The surface this antibody covers on the lytic amidase of Streptococcus pneumoniae is made of short strands and the loops beside them. The strands display aromatic and basic side chains, while the loops mix acidic residues with hydrophobic ones.

The target sequence, possibly a single domain of the enzyme: MLADRWKKHTDGNWYYFDQSGEMATGWKKIADKWYYFDVEGAMQTGWVKYKDTWYYLDAKEGAMVSNAFIQSADGTGWYYLKLDGTLADKPEFTVEPDGLITVK

The starting antibody Fv: VH: QVHLEESGGGLVKPGGSLRLSCVASGFTFSDYRMSWIRQAPGKGLEWLSYINQDGTTTSNADSMKGRFTISRDNARSSLYLQVHSLRVEDTAVYYCARFGNYDDESGTAFQHWGQGTLVTVSS VL: QSALTQPPSASGTPGQRVTISCSGSSSNISSKKLHWYQQLPGTAPKLLIYSASSRASGVPDRFSGSRSGTSASLAISGLRSEDEADYYCAAFEGYDKTTVFGTGTKVTVL

Folding the sequences together gives this model.
Amino acid sequence: MLADRWKKHTDGNWYYFDQSGEMATGWKKIADKWYYFDVEGAMQTGWVKYKDTWYYLDAKEGAMVSNAFIQSADGTGWYYLKLDGTLADKPEFTVEPDGLITVK
Amino acid sequence: QVHLEESGGGLVKPGGSLRLSCVASGFTFSDYRMSWIRQAPGKGLEWLSYINQDGTTTSNADSMKGRFTISRDNARSSLYLQVHSLRVEDTAVYYCARFGNYDDESGTAFQHWGQGTLVTVSS
Amino acid sequence: QSALTQPPSASGTPGQRVTISCSGSSSNISSKKLHWYQQLPGTAPKLLIYSASSRASGVPDRFSGSRSGTSASLAISGLRSEDEADYYCAAFEGYDKTTVFGTGTKVTVL
């Protein structure tokens, strides 16, 4: 049996088992990336609210998005996820002459 | 108040069938996963079956394979257990139970239980 | 199959501390959450402890739980006559969506 392994269940969800064979729940750092698993162990994707704060988990791979923009569902705007993965409330940006966007 | 009320138990002969019902009130039924648990007289608790919020995922104890079917009707706030091919050893009090909130630390615990309904299987 | 083993009985006098063990038969109990239920005579079970150590609403702080590896423990401090009941541990396996109950412990207050 392989510990430290991802398994896809027939329910369509991904599960992760650590080196001891224990199933991940909650936030887990795996190979230097953060993931979120619900109380039954299913890896979450998309928007997740945790302790009144929003996070975004990559729609395909489930890794927490940080320091990046995610387009709104209606395509009209963008949300910014900060370095710690939390949704920015009122982010401020500077656009440099070379097109570099920096966050205050 | 959260309330769960089982019904449909009674006396049945071996080989018979019953449908147990659990009517829920005091909460939004469709938001919660549910299970059936039974307890034979003088014995311990035995988990039987699990159903998720919309009924698309179910699981059963190995001992119940092919004989017990869990289902739910969210419009009627009702949980069901269809039991077939009953045997004397199926004599028990049958409980329905609600899990805690899906996003809560109690989310994999049976936070609320009904009072149970007695099934007696006897010739 | 994989039952959780509890001692069949435990006893104490009022005011004593009683401890109930719950042991897994497998080192691969993959559900993270172990729960305890109290069943008073003639009643349905009720949730006592969830996630190994968190008390359910209304449960006195003289009830406490702990976990180490595949083993868990329920402690009742300051034992009272109303604690005379059956106690069950349980584990939920999230991958298979299954629950396993312990064999149960009858607590007697002498």
């Amino acid at each position: 049996m392989l510990a430290d392994r991802w398994k896809k269940h027939t329910d369509g969800n991904w599960y992760y088992f650590d080196q001891s064979g224990e199933m991940a729940t909650g936030w887990k750092k795996i190979a230097d990336k953060w993931y979120y698993f619900d109380v039954e162990g299913a890896m979450q994707t998309g928007w997740v609210k945790y302790k009144d704060t929003w996070y975004y988990l990559d729609a395909k791979e489930g890794a927490m998005v940080s320091n990046a923009f995610i387009q709104s569902a209606d395509g009209t705007g963008w949300y910014y996820l900060k370095l710690d993965g939390t949704l920015a409330d009122k982010p401020e940006f500077t656009v440099e002459p070379d097109g570099l966007i920096t966050v205050k | 108040q959260v309330h769960l009320e089982e019904s449909g138990g009674g006396l049945v002969k071996p080989g018979g069938s019953l449908r147990l019902s659990c009517v829920a009130s005091g909460f939004t039924f469709s938001d919660y996963r549910m299970s059936w648990i039974r307890q034979a007289p003088g014995k311990g608790l035995e988990w039987l079956s699990y159903i998720n919020q919309d009924g698309t995922t179910t699981s059963n104890a190995d001992s119940m394979k092919g004989r017990f079917t869990i289902s739910r009707d969210n419009a009627r706030s009702s949980l069901y257990l269809q039991v077939h091919s009953l045997r004397v050893e199926d004599t028990a009090v049958y409980y329905c139970a609600r899990f805690g909130n899906y996003d809560d630390e109690s989310g994999t615990a049976f936070q609320h239980w009904g009072q149970g309904t007695l099934v007696t299987v006897s010739s | 199959q994989s039952a959780l083993t509890q001692p069949p009985s435990a006893s104490g006098t009022p005011g004593q501390r009683v401890t109930i063990s719950c042991s897994g038969s497998s080192s691969n109990i993959s559900s993270k959450k172990l729960h305890w239920y109290q069943q008073l005579p003639g009643t349905a079970p009720k949730l006592l402890i969830y996630s190994a150590s968190s008390r359910a609403s209304g449960v006195p702080d003289r009830f406490s739980g702990s976990r180490s590896g595949t083993s868990a423990s329920l402690a009742i401090s300051g034992l009272r006559s109303e604690d005379e009941a059956d106690y069950y541990c349980a584990a939920f396996e999230g991958y298979d969506k299954t629950t396993v109950f312990g064999t149960g412990t009858k607590v007697t207050v002498l």

H: and L: mark the binder's heavy and light chains, residues without a prefix belong to the target, and numbering runs sequentially along each chain. All structures and outcomes here are computed, not measured: changes in predicted binding come from how a structure model scores each variant's interface.

In the starting design, which is the first running best, H:Arg33, H:Tyr50, L:Phe92 and L:Lys97 surround the target's Glu40. From CDR-H3, H:Tyr102 meets Asp38 and H:Thr108 rests on Val39. From CDR-L3, L:Tyr95 lies against Lys7, His9, Tyr15 and Phe17.

The first step combines L:F92Y and L:G94Q, and the modelled interface deteriorates. L:Phe92 sits against Glu40, while L:Gly94 only grazes Tyr15, Met23 and Glu40. The variant has no reliable placement on the target, so its new contacts are unknown. Either the added hydroxyl or the glutamine could crowd this corner.

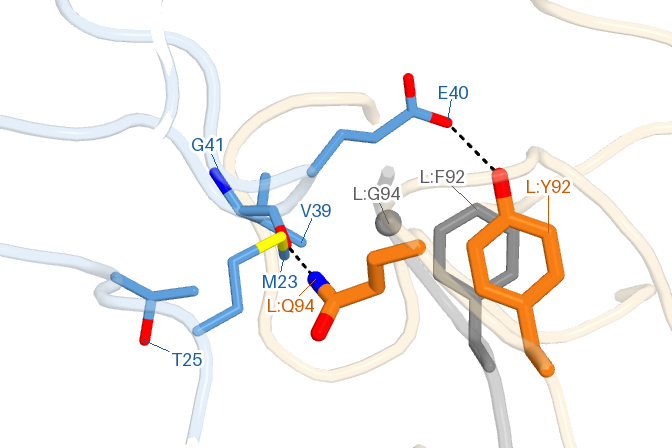
L:F92Y and L:G94Q near Met23, Val39 and Glu40, with old side chains in gray, new ones in orange and target residues in blue. Only one of the repeated predictions is pictured each time, with dashes for its possible hydrogen bonds; a bond that most other predictions lack is treated as absent in the text.

L:G94L, made alone, is inferior by the score. Again the model cannot settle on a binding position. Glycine's faint contacts might look like room to fill, but its lack of a side chain may be what lets CDR-L3 bend or approach so closely.

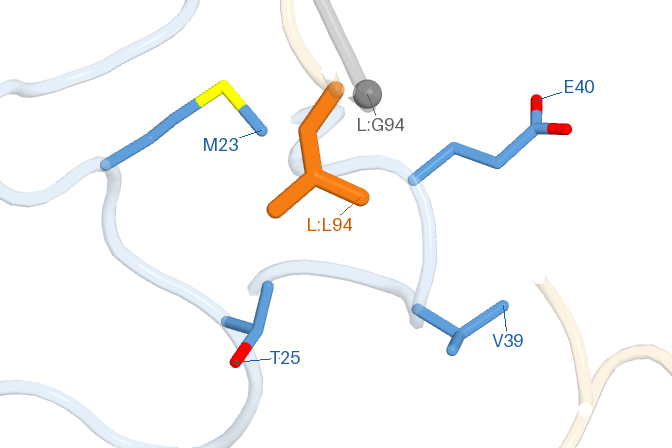
L:G94L beside Met23, Val39 and Glu40.

With L:Y95F, the score stays about level, and the starting design is kept. The tyrosine covers the strand patch and hydrogen-bonds to His9 through a backbone contact. Phenylalanine retains the ring, so the result hints that the hydroxyl matters little, though the variant's pose is too uncertain to confirm it.

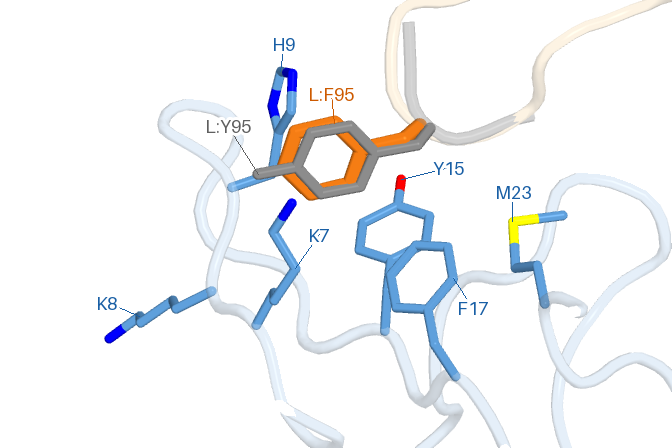
L:Y95F with Lys7, His9, Tyr15 and Phe17.

The next step pairs H:T108I with L:F92H, and the modelled interface improves greatly. H:Ile108 touches Val39 as the threonine did, but offers a wholly nonpolar partner. L:His92 still leans on Glu40 and adds a hydrogen bond that phenylalanine's ring cannot make. Nearby, L:Lys97 gains a salt bridge to Asp11 and gives up its packing against Glu40, while keeping the salt bridge there. Both substitutions make chemical sense, and their shares of the gain cannot be separated. The pair becomes part of the running best.

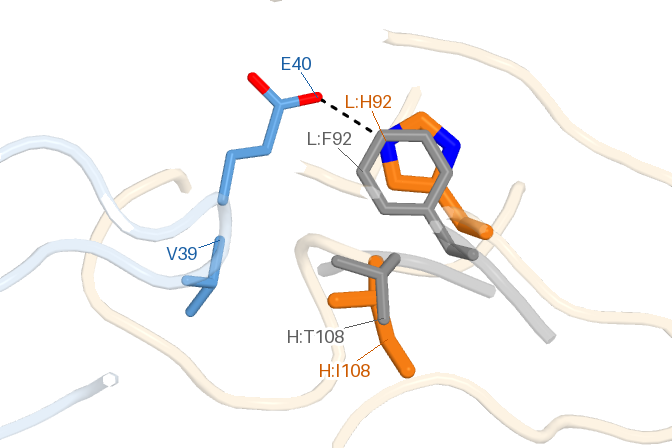
H:T108I and L:F92H with Val39 and Glu40.

L:Y95S together with L:K97A is far inferior by the score. Serine removes the ring that covers His9, Tyr15 and Phe17. Alanine removes the amine that pairs with Asp11 and Glu40 and hydrogen-bonds to Tyr15. No dependable pose emerges, and either loss could be responsible.

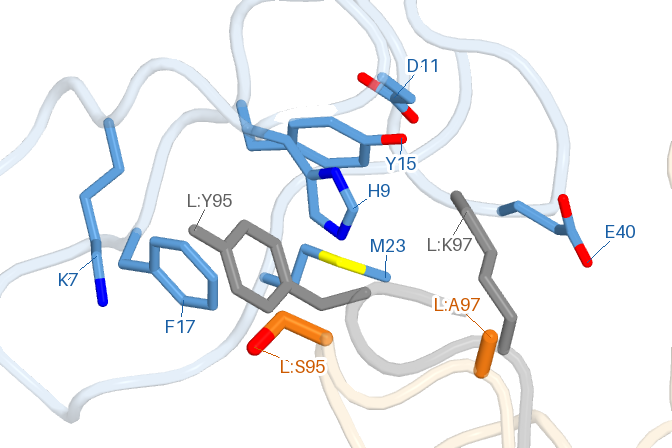
L:Y95S and L:K97A laid onto the earlier design's pose, near His9, Asp11, Tyr15, Phe17 and Glu40.

Under H:R33K and L:Y95N, the modelled interface deteriorates sharply and the binder's position becomes uncertain. Lysine keeps the charge with which H:Arg33 meets Glu40, but lacks arginine's broad, flat group for gripping a carboxylate. Asparagine is a small, polar replacement for the ring on the strands. This step cannot tell us whether lysine alone would be tolerated.

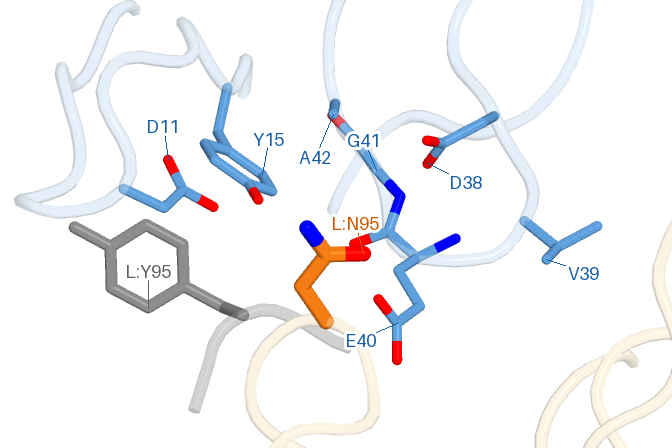
L:Y95N laid onto the earlier design's pose, with Asp11, Tyr15, Asp38, Val39 and Glu40.

H:R33H by itself proves far inferior by the score. The arginine both packs against Glu40 and forms a salt bridge with it, whereas histidine is shorter and mostly uncharged at neutral pH. There is no trustworthy pose to inspect, but reach and positive charge probably both count here.

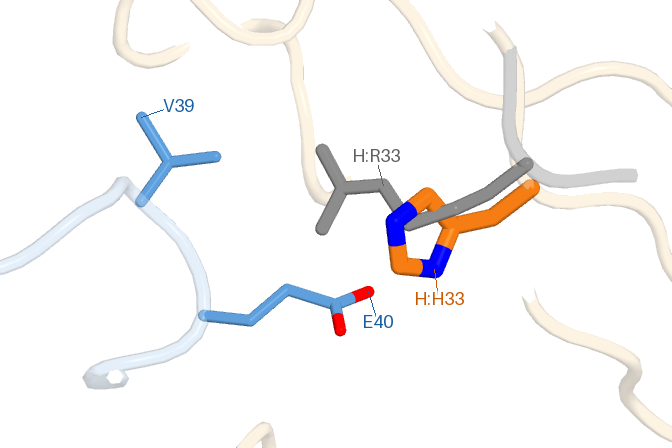
H:R33H near Val39 and Glu40.

Combining L:G94Y with L:Y95K makes the modelled interface deteriorate badly. A large ring replaces the glycine next to Met23 and Glu40, and a flexible, charged chain replaces the ring lying on His9, Tyr15 and Phe17. The model finds no convincing arrangement. Crowding at one position and lost aromatic packing at the other are both plausible causes.

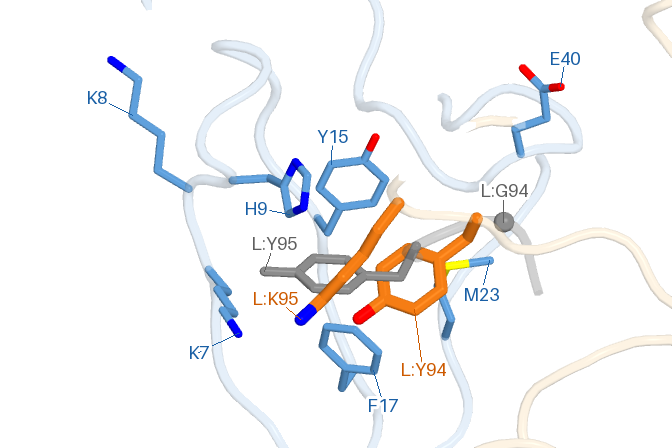
L:G94Y and L:Y95K among His9, Tyr15, Phe17, Met23 and Glu40.

The pair H:Y102K and L:G94N is also inferior by the score, and by a wide margin. H:Tyr102 rests on Asp38, so a lysine there might be expected to find a salt bridge, but the variant yields no clear pose. Since replacing L:Gly94 has already been costly alone, the result says little about the lysine.

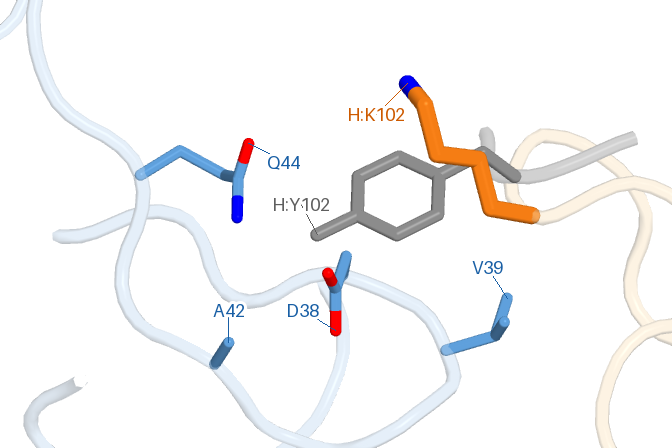
H:Y102K with Asp38, Val39, Ala42 and Gln44.

When L:Y95L is tried alone, the modelled interface deteriorates. Leucine preserves the backbone hydrogen bond with His9 and the packing on His9 and Tyr15, but no longer reaches Phe17. Elsewhere, L:Lys32 picks up contacts with Glu22 and Thr25, and L:Lys97 settles against Glu40 again, without making up the difference. This patch seems to favor a broad, flat ring over a branched hydrophobic group.

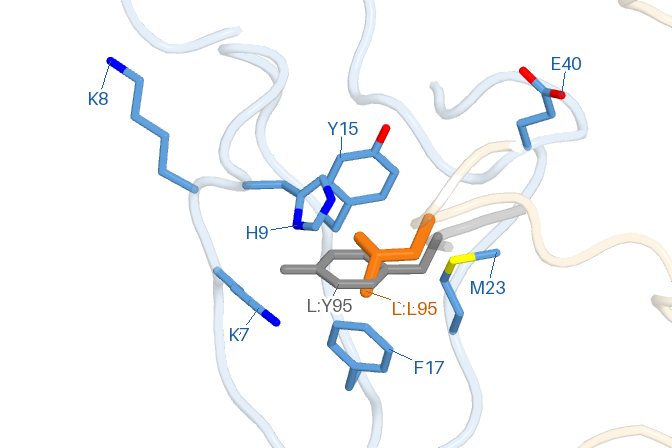
L:Y95L against His9, Tyr15 and Phe17.

H:Y102V comes next and is superior by the score. Valine keeps the tyrosine's packing on Asp38, and the binder's main chain now hydrogen-bonds to the main chain of Val39. The compact side chain may let CDR-H3 lie closer to the target loop, and its branching favors the extended backbone that suits such a bond. The running best takes on this substitution.

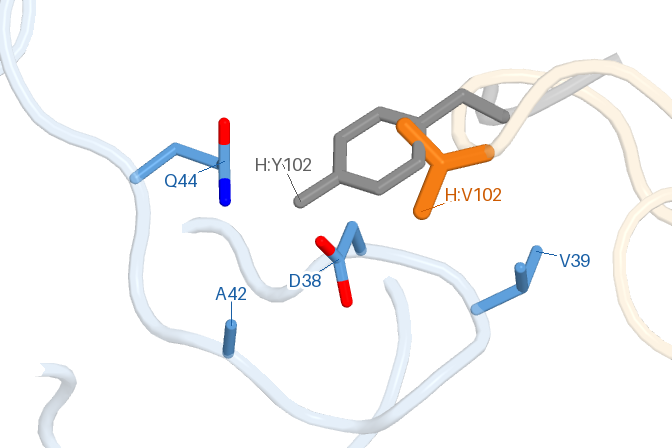
H:Y102V beside Asp38 and Val39.

With L:E93D and L:Y95W together, the modelled interface improves. L:Glu93 only brushed Met23, and the shorter aspartate has no consistent target contact. L:Trp95 retains the tyrosine's contacts with Lys7, His9, Tyr15 and Phe17, including the backbone hydrogen bond, and extends to Lys8. L:Lys32 also gains a hydrogen bond to the backbone of Met23. The wider ring could be helping, as could a subtle adjustment of the loop around the aspartate. Both substitutions are carried forward.

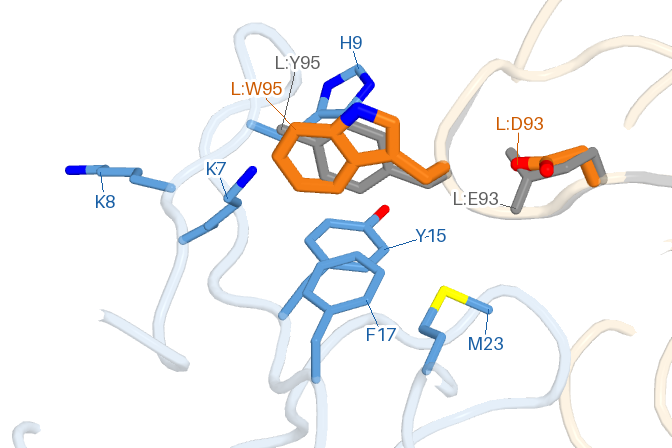
L:E93D and L:Y95W with Lys7, Lys8, His9, Tyr15, Phe17 and Met23.

L:K97Y leaves the design far inferior by the score. The lysine links Asp11 and Glu40 through salt bridges and hydrogen-bonds to Tyr15. Tyrosine can donate a hydrogen bond, but it is bulky and has no charge to offer two carboxylates. That mismatch probably explains why the model can no longer place the binder with assurance.

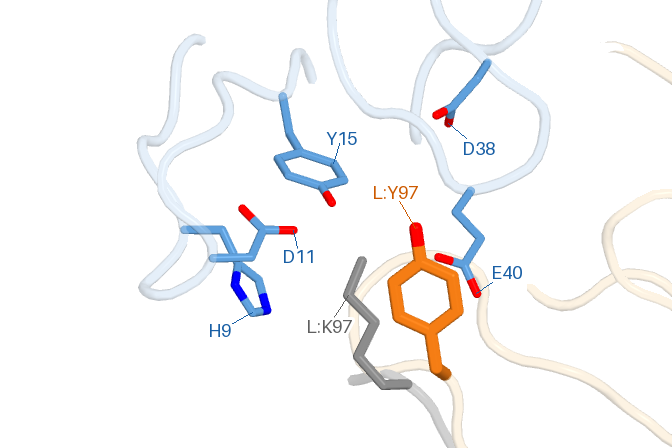
L:K97Y laid onto the earlier design's pose, near Asp11, Tyr15 and Glu40.

After L:G94H, the modelled interface deteriorates steeply, and no firm pose remains. The glycine lies just within reach of Tyr15, Met23 and Glu40. Histidine can hydrogen-bond to Glu40 from position 92 of the same loop, but here it fares poorly, as leucine did. That points to space or backbone shape more than polarity.

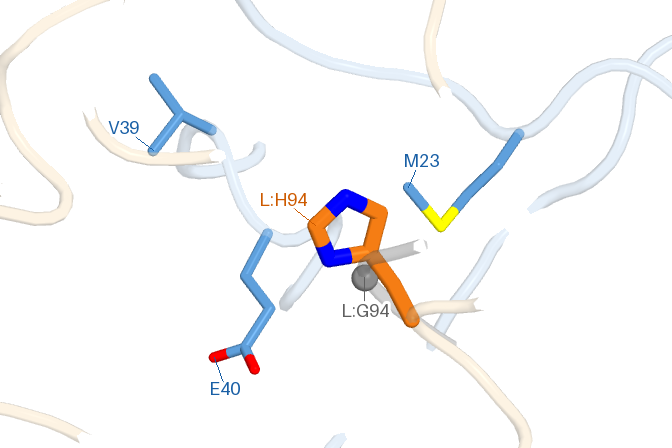
L:G94H near Met23, Val39 and Glu40.

L:W95F leaves the score essentially unchanged, and the running best keeps its tryptophan. Phenylalanine gives up Lys8 but holds Lys7, His9, Tyr15, Phe17 and the backbone hydrogen bond. The extra reach of tryptophan therefore seems to be worth little, a reason not to credit it alone for the gain it shared with L:E93D.

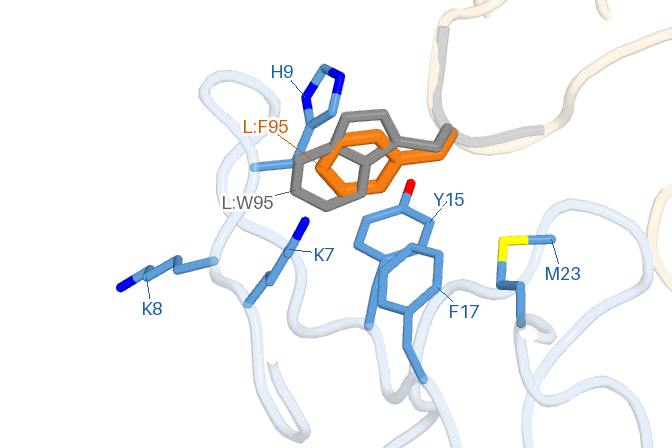
L:W95F against Lys7, Lys8, His9, Tyr15 and Phe17.

H:D103Y with H:D104P makes the modelled interface deteriorate severely. The two aspartates make only glancing contact with Tyr36 and Val39, respectively. In the variant, H:Tyr103 lies on the target's Tyr50 and Lys51, H:Pro104 meets Thr25, Gly26, Tyr36, Asp38 and Val39, and H:Arg33 gains a salt bridge to Asp38. However, H:Val102 loses both its packing on Asp38 and its main-chain bond to Val39, and H:Thr57 leaves Asp11. The pair appears to rearrange the fit, trading established contacts for new ones that are worth less.

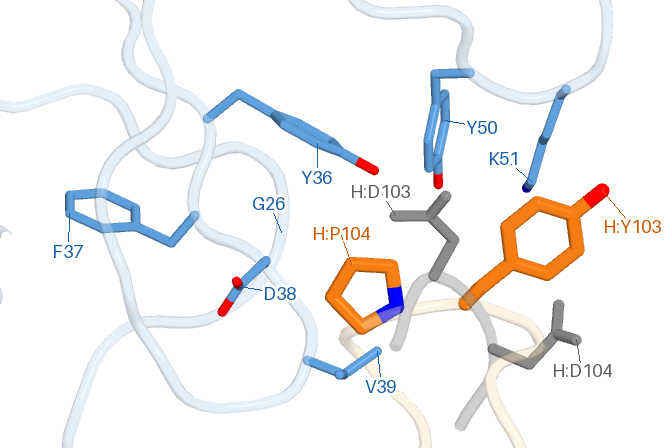
H:D103Y and H:D104P near Tyr36, Asp38, Val39 and the target's Tyr50 and Lys51, with the old binder laid onto the new pose.

L:G94V is far inferior by the score. Valine puts a branch right next to the backbone where glycine skims Tyr15, Met23 and Glu40, and the pose is again unresolved. Even this modest side chain seems to be more than the position can accommodate.

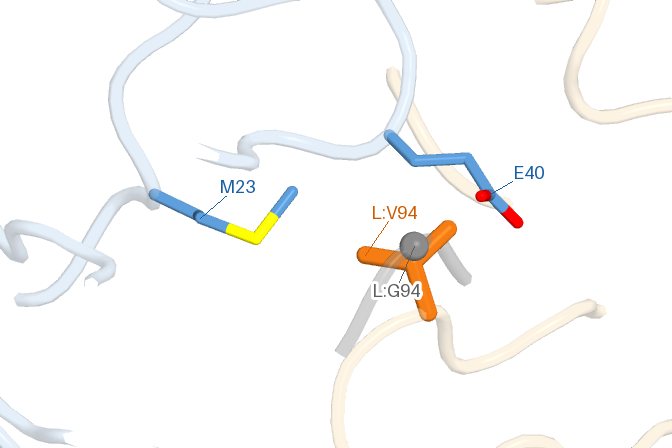
L:G94V beside Met23 and Glu40.

The best design overall carries H:Y102V, H:T108I, L:F92H, L:E93D and L:Y95W. It is far superior to the start by the score, although the model is only moderately confident in its interface.

Its sequence is: VH: QVHLEESGGGLVKPGGSLRLSCVASGFTFSDYRMSWIRQAPGKGLEWLSYINQDGTTTSNADSMKGRFTISRDNARSSLYLQVHSLRVEDTAVYYCARFGNVDDESGIAFQHWGQGTLVTVSS VL: QSALTQPPSASGTPGQRVTISCSGSSSNISSKKLHWYQQLPGTAPKLLIYSASSRASGVPDRFSGSRSGTSASLAISGLRSEDEADYYCAAHDGWDKTTVFGTGTKVTVL

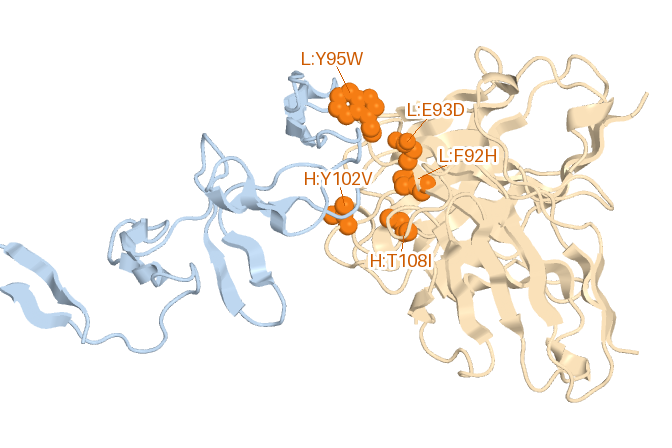
The whole final complex, with the target in pale blue, the binder in pale orange and side chains that differ from the start as orange spheres.

On this target, the predictions favor a binder that surrounds Glu40 with positive charges and hydrogen-bond donors. H:Arg33 and L:Lys97 supply the salt bridges, with the lysine also reaching Asp11, while H:Tyr50 and L:His92 supply hydrogen bonds. The strand patch around His9, Tyr15 and Phe17 calls for an aromatic ring at L:95, where phenylalanine does about as well as tyrosine or tryptophan. At Asp38 and Val39, the model favors a compact valine at H:102 with a main-chain hydrogen bond. Isoleucine at H:108 fits beside it, though its benefit is seen only together with L:His92.

The predictions argue against removing the charge at H:33 or L:97, giving up the ring at L:95, or adding CDR-H3 contacts that displace H:Val102. They also favor leaving L:Gly94 alone: it makes hardly any contact, yet every variant that gives it a side chain is predicted to bind less well.